User: The target is a putative signal transduction protein with CBS domains from Vulcanisaeta.

Target sequence: MSITVDKVIKREPLVINENATIKEAINIMSRENVGLLVIVNNAGKPIGVISERDIIRALARGKDLNAKVTEVGTVGKLVTISPRDSIYKAALLMNDHKIRHLVVMDNDKLRGVISIRDIISEERVVSRLAELAEAKPSEAEAVGAD

Starting minibinder: SELFTLKIIAFFMILLIKLFYREQGEEWEAAEEELNAVFDEDDEDEDEEMKRIKRRIKKLAKLLKKLMKKLAAAQ

Predicted structure:
């Protein structure tokens, strides 16, 4: 039994060019009501991510709005996952890499971004966990016991 | 084995709760201890360990349901 990542992708990813500033990132995030953008190179290939949290930290450290998204976001070791991978693997990657989002790549194509909120919000995950919560010892074994 | 499968399920549930609290800017202090302990073997017999893990899963599921409701209410 395994729910795959493709079942929890809720929305299309929003991207920003590697040469863009955090001012431009803020404008996109505000206009589109999102907290994360995928940084892409000129060929459209994902190379990183930038979040509201990243921007807040950068501004607190004295960066200005003309700072590049690549200076503020996470670039280089982009942590990706396949839409065919299990959500268990997704949670492990988020935990092990201490990251809040995963970029979903189907081979070379950007398919989406997922977070723990997307996983927990998927009704099939909750239904499966609810089934396990109602599991009881065998009725034959449990006669006279809790 | 069924016991091993239940341990995998418990591990996953603890991980989801940990990550959910982290998303909210909080830290579940016991999370690492719980994750590390899931696969610890016990000297107790398998039937008692099965009962204990099932009770733990039930508690974890209740907490996950509560957290899911908080997400739905915030939306």

Reply: All structures and effects described here are computed predictions, with no binding measurements behind them.

User: Could F11R/L15P/M50D boost the predicted affinity? On binder helix 1, Phe11 touches target Tyr88 and Leu92, and Leu15 touches Ala91, Leu92 and Asn95. Met50, on binder helix 3, has no stable contact.

Reply: No, it likely reduces binding, and no reliable bound arrangement emerges. Proline may disrupt helix 1, though its effect cannot be separated from those of the new charges. The starting design remains the current lead.

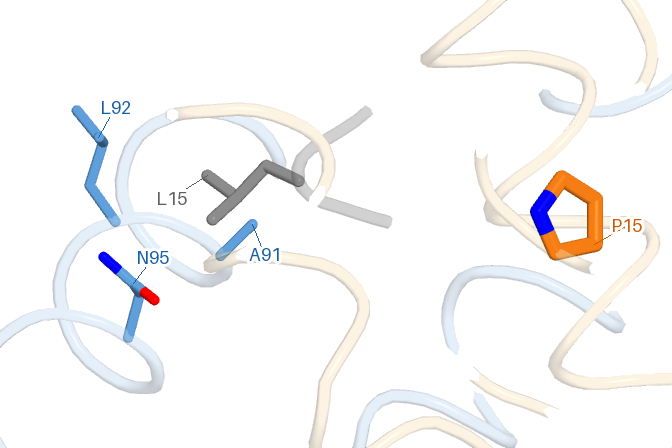
L15P is overlaid on the earlier pose near target Ala91, Leu92 and Asn95, with the old side chain gray, the new one orange and target residues blue. These views use one predicted model apiece and draw its polar contacts as dashes; a bond that most other predictions lack is treated as absent in the text.

User: What would you expect E2F/I9T/L71I to do to binding? In the binder, Glu2 has no lasting partner, Ile9 meets target Leu132, and Leu71 on helix 3 meets target Arg117.

Reply: Probably strengthen it greatly, making this variant the current lead. Phe2 lies against target Ala135, Lys136, Pro137 and Ala140, Thr9 keeps Leu132, and Ile71 reaches Ile120 as well as Arg117. Binder Leu16 gains target Ile119 and Ile120, while binder Glu23 loses its salt bridge to Arg100. Added nonpolar packing plausibly explains the gain, but no single replacement can take the credit.

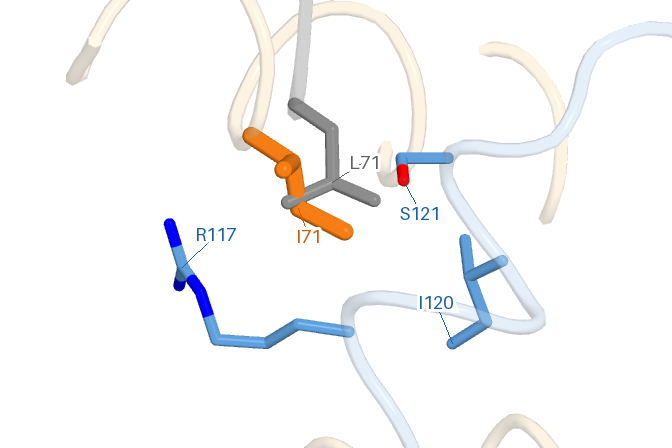
L71I is shown with target Arg117, Ile120 and Ser121.

User: True or false: L15I, changing the leucine against target Ala91, Leu92 and Asn95, would cost some predicted binding.

Reply: True, much of the predicted binding is lost, and the binder has no convincing placement. Isoleucine is as large as leucine but branches next to the backbone, so shape seems to matter here.

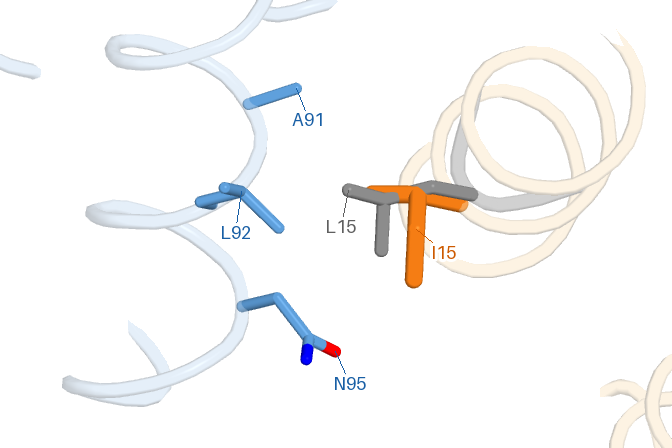
L15I is shown with target Ala91, Leu92 and Asn95.

User: Binder Phe20, on helix 1, rests on target Ile120. Is F20Y bad news for binding?

Reply: No, the prediction is neither good nor bad. Tyr20 still rests on Ile120, suggesting that the ring does the work and the hydroxyl adds little. The current lead keeps Phe20.

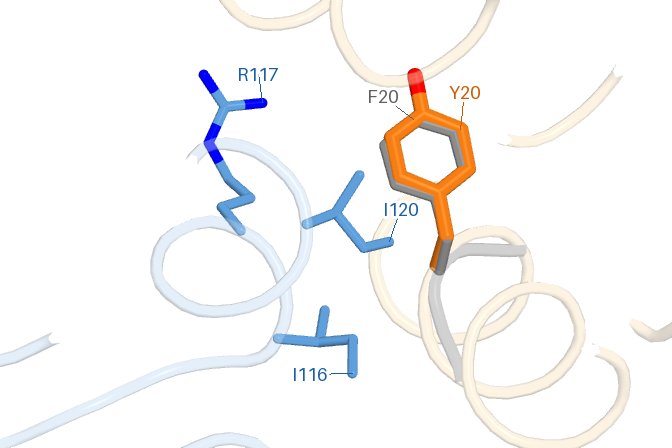
F20Y is shown with target Ile116, Arg117 and Ile120.

User: Does L15F, at the leucine facing target Ala91, Leu92 and Asn95, reduce binding?

Reply: Yes, it is predicted to reduce it sharply, leaving no dependable model of the complex. A rigid ring may be too bulky for this spot on the target helix.

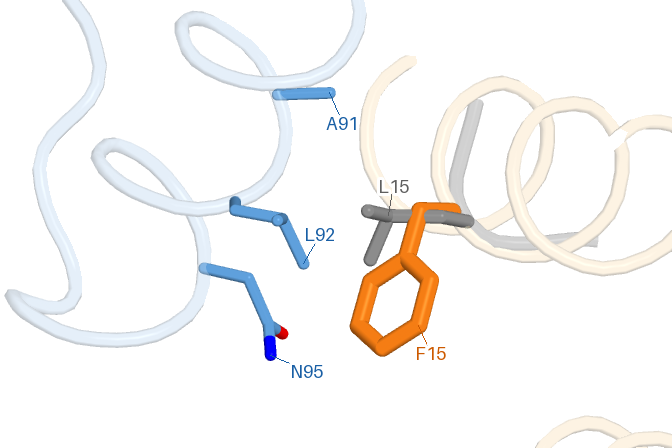
L15F is overlaid on the earlier pose beside target Ala91, Leu92 and Asn95.

User: Binder Met13, on helix 1, contacts target Leu129. Does the M13Y variant hold on more tightly?

Reply: Seemingly not; its predicted grip loosens greatly, and its position becomes uncertain. Flexible methionine may fit against Leu129 in a way that a broad, polar-tipped ring cannot.

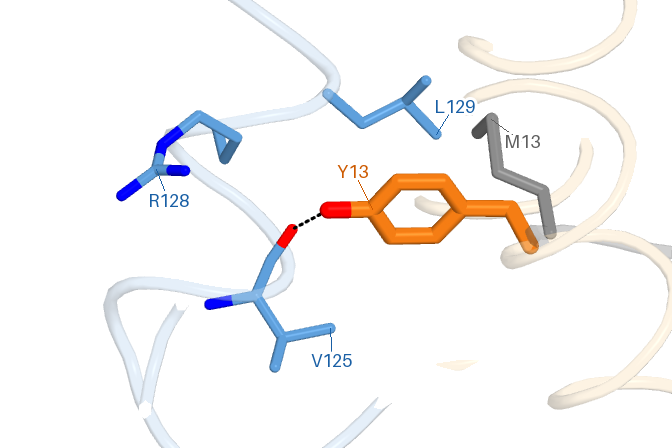
M13Y is shown with target Val125, Arg128 and Leu129.

User: Met68, on binder helix 3, touches target Val126. Could M68Q boost affinity?

Reply: Yes, it is predicted to boost binding, and this variant becomes the current lead. Gln68 keeps Val126, packs against target Ile120 and hydrogen-bonds to that residue's backbone. Binder Thr9 gains target Leu129 and binder Leu64 gains Val126, though contacts with target Ile119 and Ala133 lapse. The amide probably helps by supplying a backbone bond that methionine cannot.

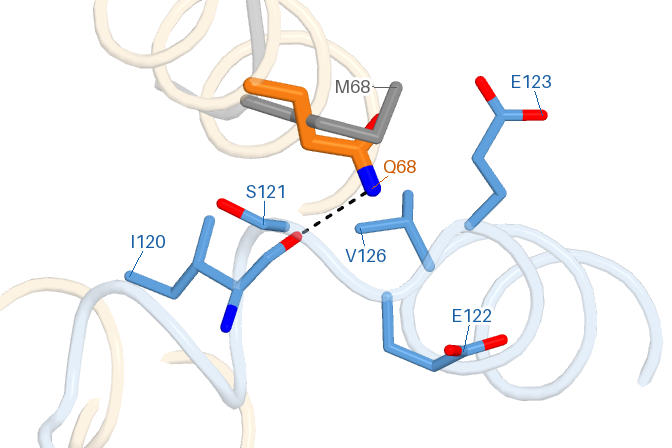
M68Q is shown with target Ile120, Glu122 and Val126.

User: What do you expect from L6M/L15K/L19M? Binder Leu6 grazes target Leu132, Leu15 meets target Ala91, Leu92 and Asn95, and Leu19 meets target Ala91, Met94, Asn95 and Ile116.

Reply: Much weaker binding is expected, with no trustworthy pose. Burying a lysine charge in a largely nonpolar patch is a plausible cause, although either methionine could contribute.

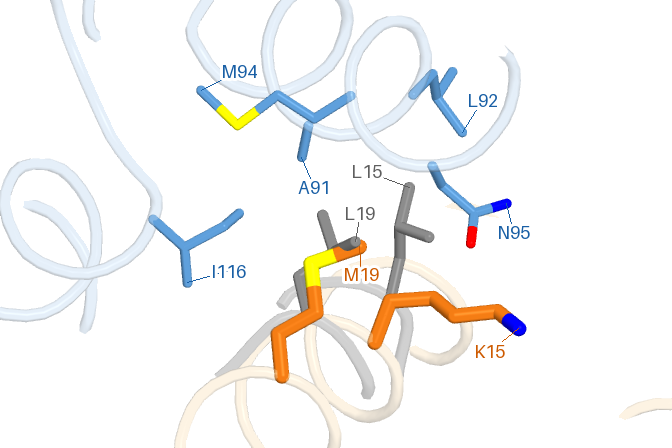
L19M and L15K are shown with target Ala91, Leu92, Met94, Asn95 and Ile116.

User: Binder Thr9 now touches target Leu129 and Leu132. True or false: T9L would cost some binding.

Reply: True, some predicted binding is lost, so Thr9 stays. Leu9 touches the same target leucines, and the contacts do not explain the drop. A more hydrophobic side chain is not automatically favored beside hydrophobic partners.

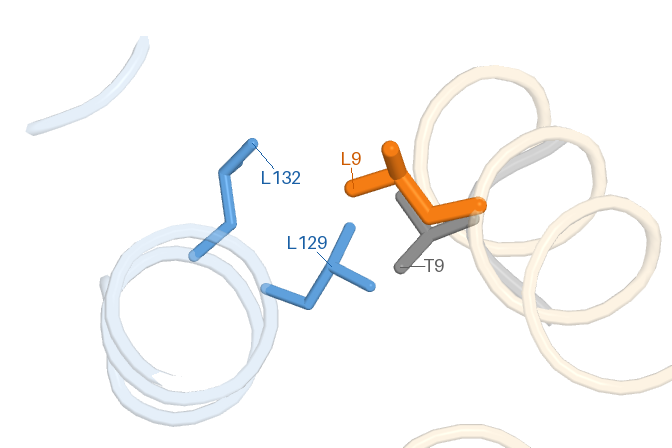
T9L is shown with target Leu129 and Leu132.

User: Is F4K/E23D/K58M bad news for binding? Binder Phe4 has no regular partner. Glu23 makes a backbone hydrogen bond with target Arg100, packs against Ile116 and Arg117, and forms a salt bridge with Arg117. Binder Lys58 pairs with target Glu134.

Reply: No, the prediction is good news, and this becomes the current lead. Asp23 forms salt bridges with both Arg100 and Arg117 while still touching Ile116. Met58 settles against target Ala130, and Lys4 stays off the interface. An acid suits the arginines and methionine suits alanine, but the source of the gain is not isolated.

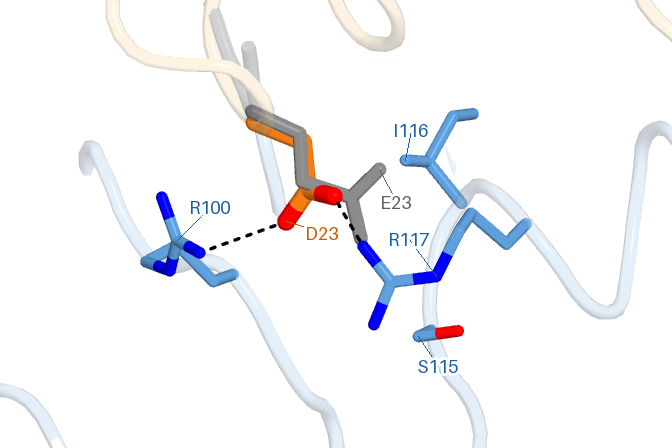
E23D is shown with target Arg100, Ile116 and Arg117.

User: Does D23E, reversing only the replacement that bridges target Arg100 and Arg117, reduce binding?

Reply: No, predicted binding holds. Glu23 keeps the Arg117 salt bridge and meets Arg100 through a backbone hydrogen bond instead. Either acid seems to serve, which points to F4K, K58M or both for the preceding gain. The current lead retains Asp23.

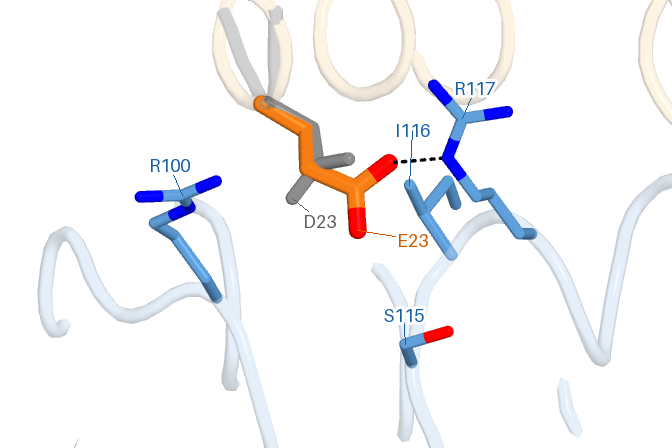
D23E is shown with target Arg100, Ile116 and Arg117.

User: Met58, on binder helix 3, lies against target Ala130. Does the M58I variant hold on more tightly?

Reply: Seemingly not; its modelled grip stays similar. Ile58 only brushes target Ala133, so the Ala130 contact appears dispensable. Met58 is carried forward.

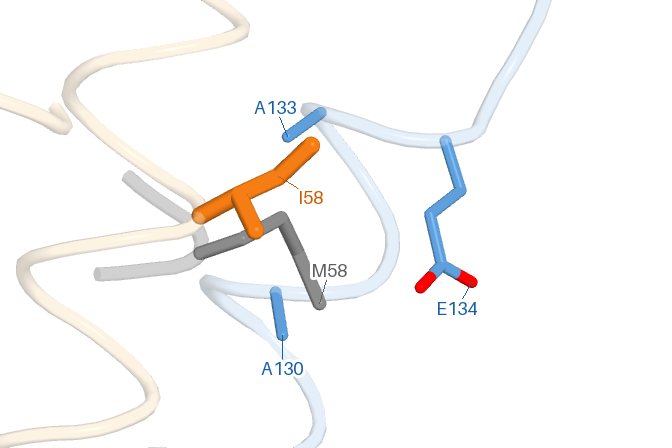
M58I is shown with target Ala130, Ala133 and Glu134.

User: Could T5N/L16W/A61M boost affinity? Binder Leu16 presses on target Ile120, while Thr5 just reaches target Glu141 and Ala61 skims target Val126 and Ala130.

Reply: No, it is expected to reduce binding severely, and the binder cannot be placed with confidence. Tryptophan and methionine both add bulk facing the target, so crowding is possible, but no replacement is singled out.

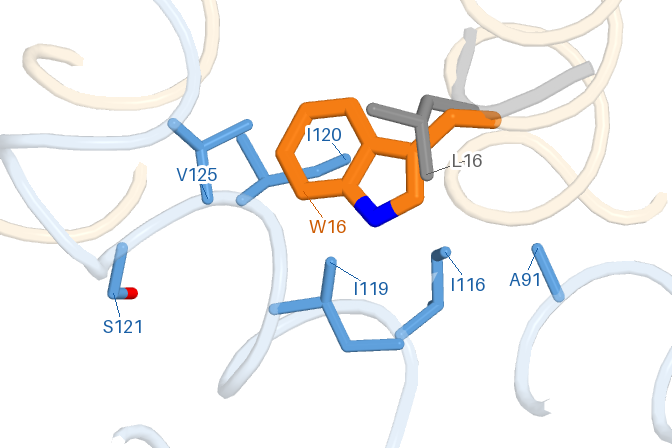
L16W is overlaid on the earlier pose near target Ile116, Ile119, Ile120 and Val125.

User: What should F2Y/L16F/L64F do to binding, if anything? Binder Phe2 covers target Pro137 and Ala140, Leu16 meets target Ile120, and Leu64 meets target Ile120 and Val126.

Reply: Probably weaken it greatly; the prediction gives no settled complex. Both leucines share Ile120, so larger rings might overfill the space around it. The part played by Tyr2 is unclear.

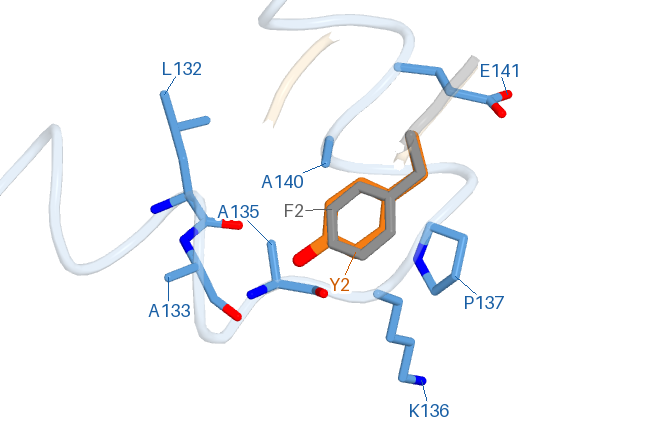
F2Y is overlaid on the earlier pose near target Ala135, Pro137 and Ala140.

User: True or false: F11K/M58K/Q68L would cost some binding. Binder Phe11 touches target Tyr88, and Met58 touches target Ala130. Binder Gln68 packs against Ile120 and Val126 and now hydrogen-bonds to the target backbone at Ile120 and Glu122.

Reply: True, predicted binding falls. Lys11 hardly reaches Tyr88, and neither Lys58 nor Leu68 keeps a steady contact. Binder Lys54 and Lys65 also lose target Ala133 and Val126, respectively, as though helix 3 loosens. Losing the glutamine's hydrogen bonds fits the M68Q result, but the new lysines may matter too.

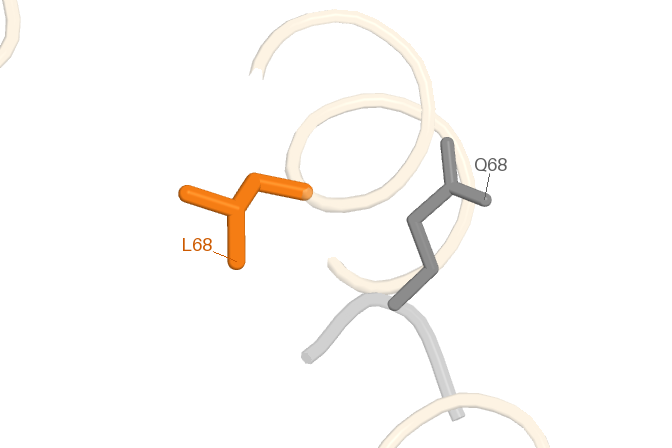
Q68L is shown with the old binder overlaid on the new pose.

User: Is T9V/L15M/F20L bad news for binding? Binder Thr9 contacts target Leu129, Leu15 contacts target Ala91, Leu92 and Asn95, and Phe20 contacts target Ile120.

Reply: Yes, the prediction is very bad news, with no reliable docking. All the new side chains are hydrophobic, which suggests that helix 1 needs particular shapes as well as nonpolar character. Which replacement matters most is unresolved.

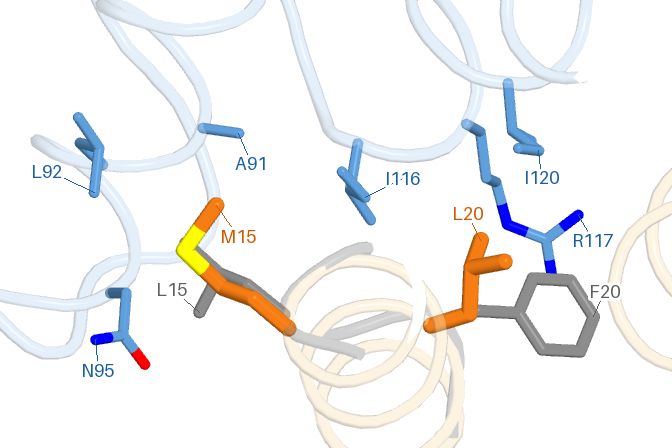
L15M and F20L are shown with target Ala91, Leu92, Asn95 and Ile120.

User: Does F12I/K54T/L64K reduce binding? Binder Phe12 spans target Ile87, Tyr88, Ala91 and Leu129, Lys54 touches target Ala133, and Leu64 touches target Ile120 and Val126.

Reply: Yes, it reduces predicted binding steeply, and the bound arrangement is uncertain. Isoleucine may fail to span the helices that the ring connects, and Lys64 would bring charge to a nonpolar patch. Neither effect is separated from that of K54T.

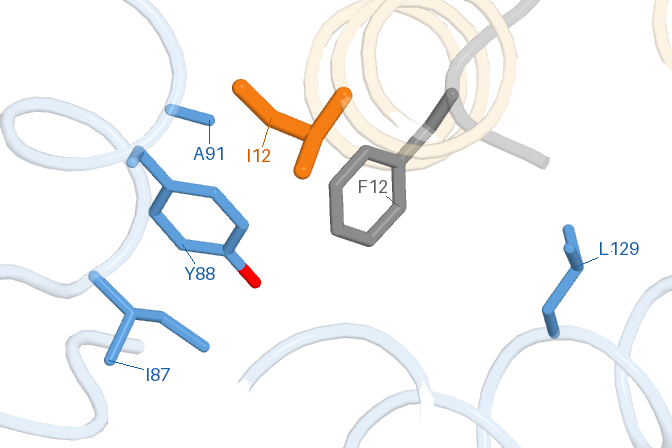
F12I is shown with target Ile87, Tyr88, Ala91 and Leu129.

User: Does the F2Y/L15I/L64A variant hold on more tightly? Binder Phe2 sits on target Pro137 and Ala140, Leu15 on target Ala91, Leu92 and Asn95, and Leu64 on target Ile120 and Val126.

Reply: Seemingly not; its computed grip is far looser. Tyr2 keeps the ring's contacts and adds hydrogen bonds to the target backbone at Ala133 and Ala135. However, Ile15 loses target Leu92, Ala64 loses target Ile120, and binder Ile71 loses target Arg117. The lost packing probably outweighs the new bonds, consistent with the effect of L15I alone.

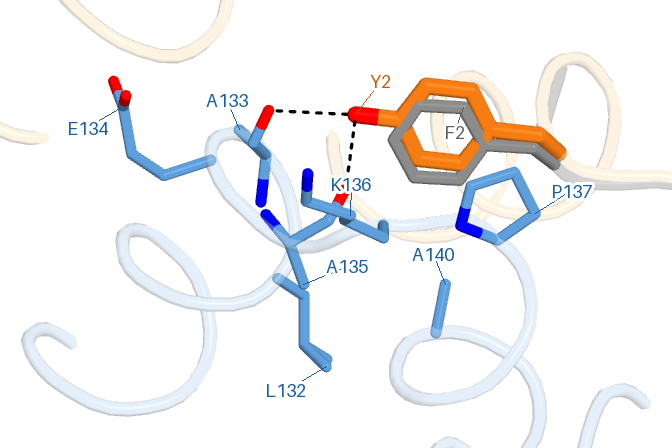
F2Y is shown with target Ala133, Ala135, Pro137 and Ala140.

User: Could L6Y/L19F/K65M boost affinity? Binder Leu6 grazes target Leu132 and Ala133, Leu19 nestles among target Ala91, Met94, Asn95 and Ile116, and Lys65 touches target Val126.

Reply: No, a large loss of binding is predicted, without a credible pose. A ring at position 19 may overfill the leucine's site, though the other replacements could share the blame.

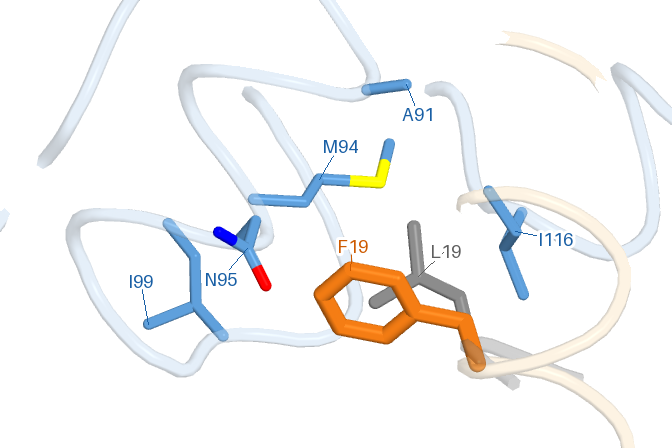
L19F is shown with target Ala91, Met94, Asn95 and Ile116.

User: Which design is best overall, and what does this target want from a binder?

Reply: The current lead, carrying E2F/F4K/I9T/E23D/K58M/M68Q/L71I, is predicted to bind far better than the start, with a confidently modelled interface.

Final sequence: SFLKTLKITAFFMILLIKLFYRDQGEEWEAAEEELNAVFDEDDEDEDEEMKRIKRRIMKLAKLLKKLQKKIAAAQ

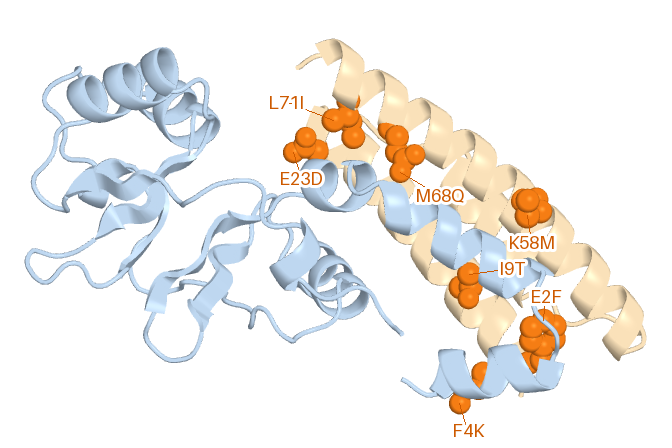
The final complex shows the target in pale blue and the binder in pale orange, with side chains that differ from the start as orange spheres.

Reply: The predictions favor a closely fitted nonpolar face on binder helix 1. The clearest preferences are Leu15 against target Ala91, Leu92 and Asn95, and methionine over tyrosine at 13 and threonine over leucine at 9, both beside target Leu129. Position 20 accepts phenylalanine or tyrosine. Binder Phe2, Phe11, Phe12, Leu16 and Leu19 complete this face, though their support comes from combined replacements.

At the polar edge, the models favor either acid at binder position 23, beside target Arg100 and Arg117. Binder Arg22, never varied, hydrogen-bonds to the target backbone at Met94 and Ile99. On helix 3, they favor Gln68 for its bonds to the target backbone, flanked by aliphatic Leu64 and Ile71 on target Ile120. Position 58 takes methionine or isoleucine.

The predictions argue against reshaping Leu15 and, less directly, against aromatic bulk at 16, 19 or 64, and proline or charge within the nonpolar face.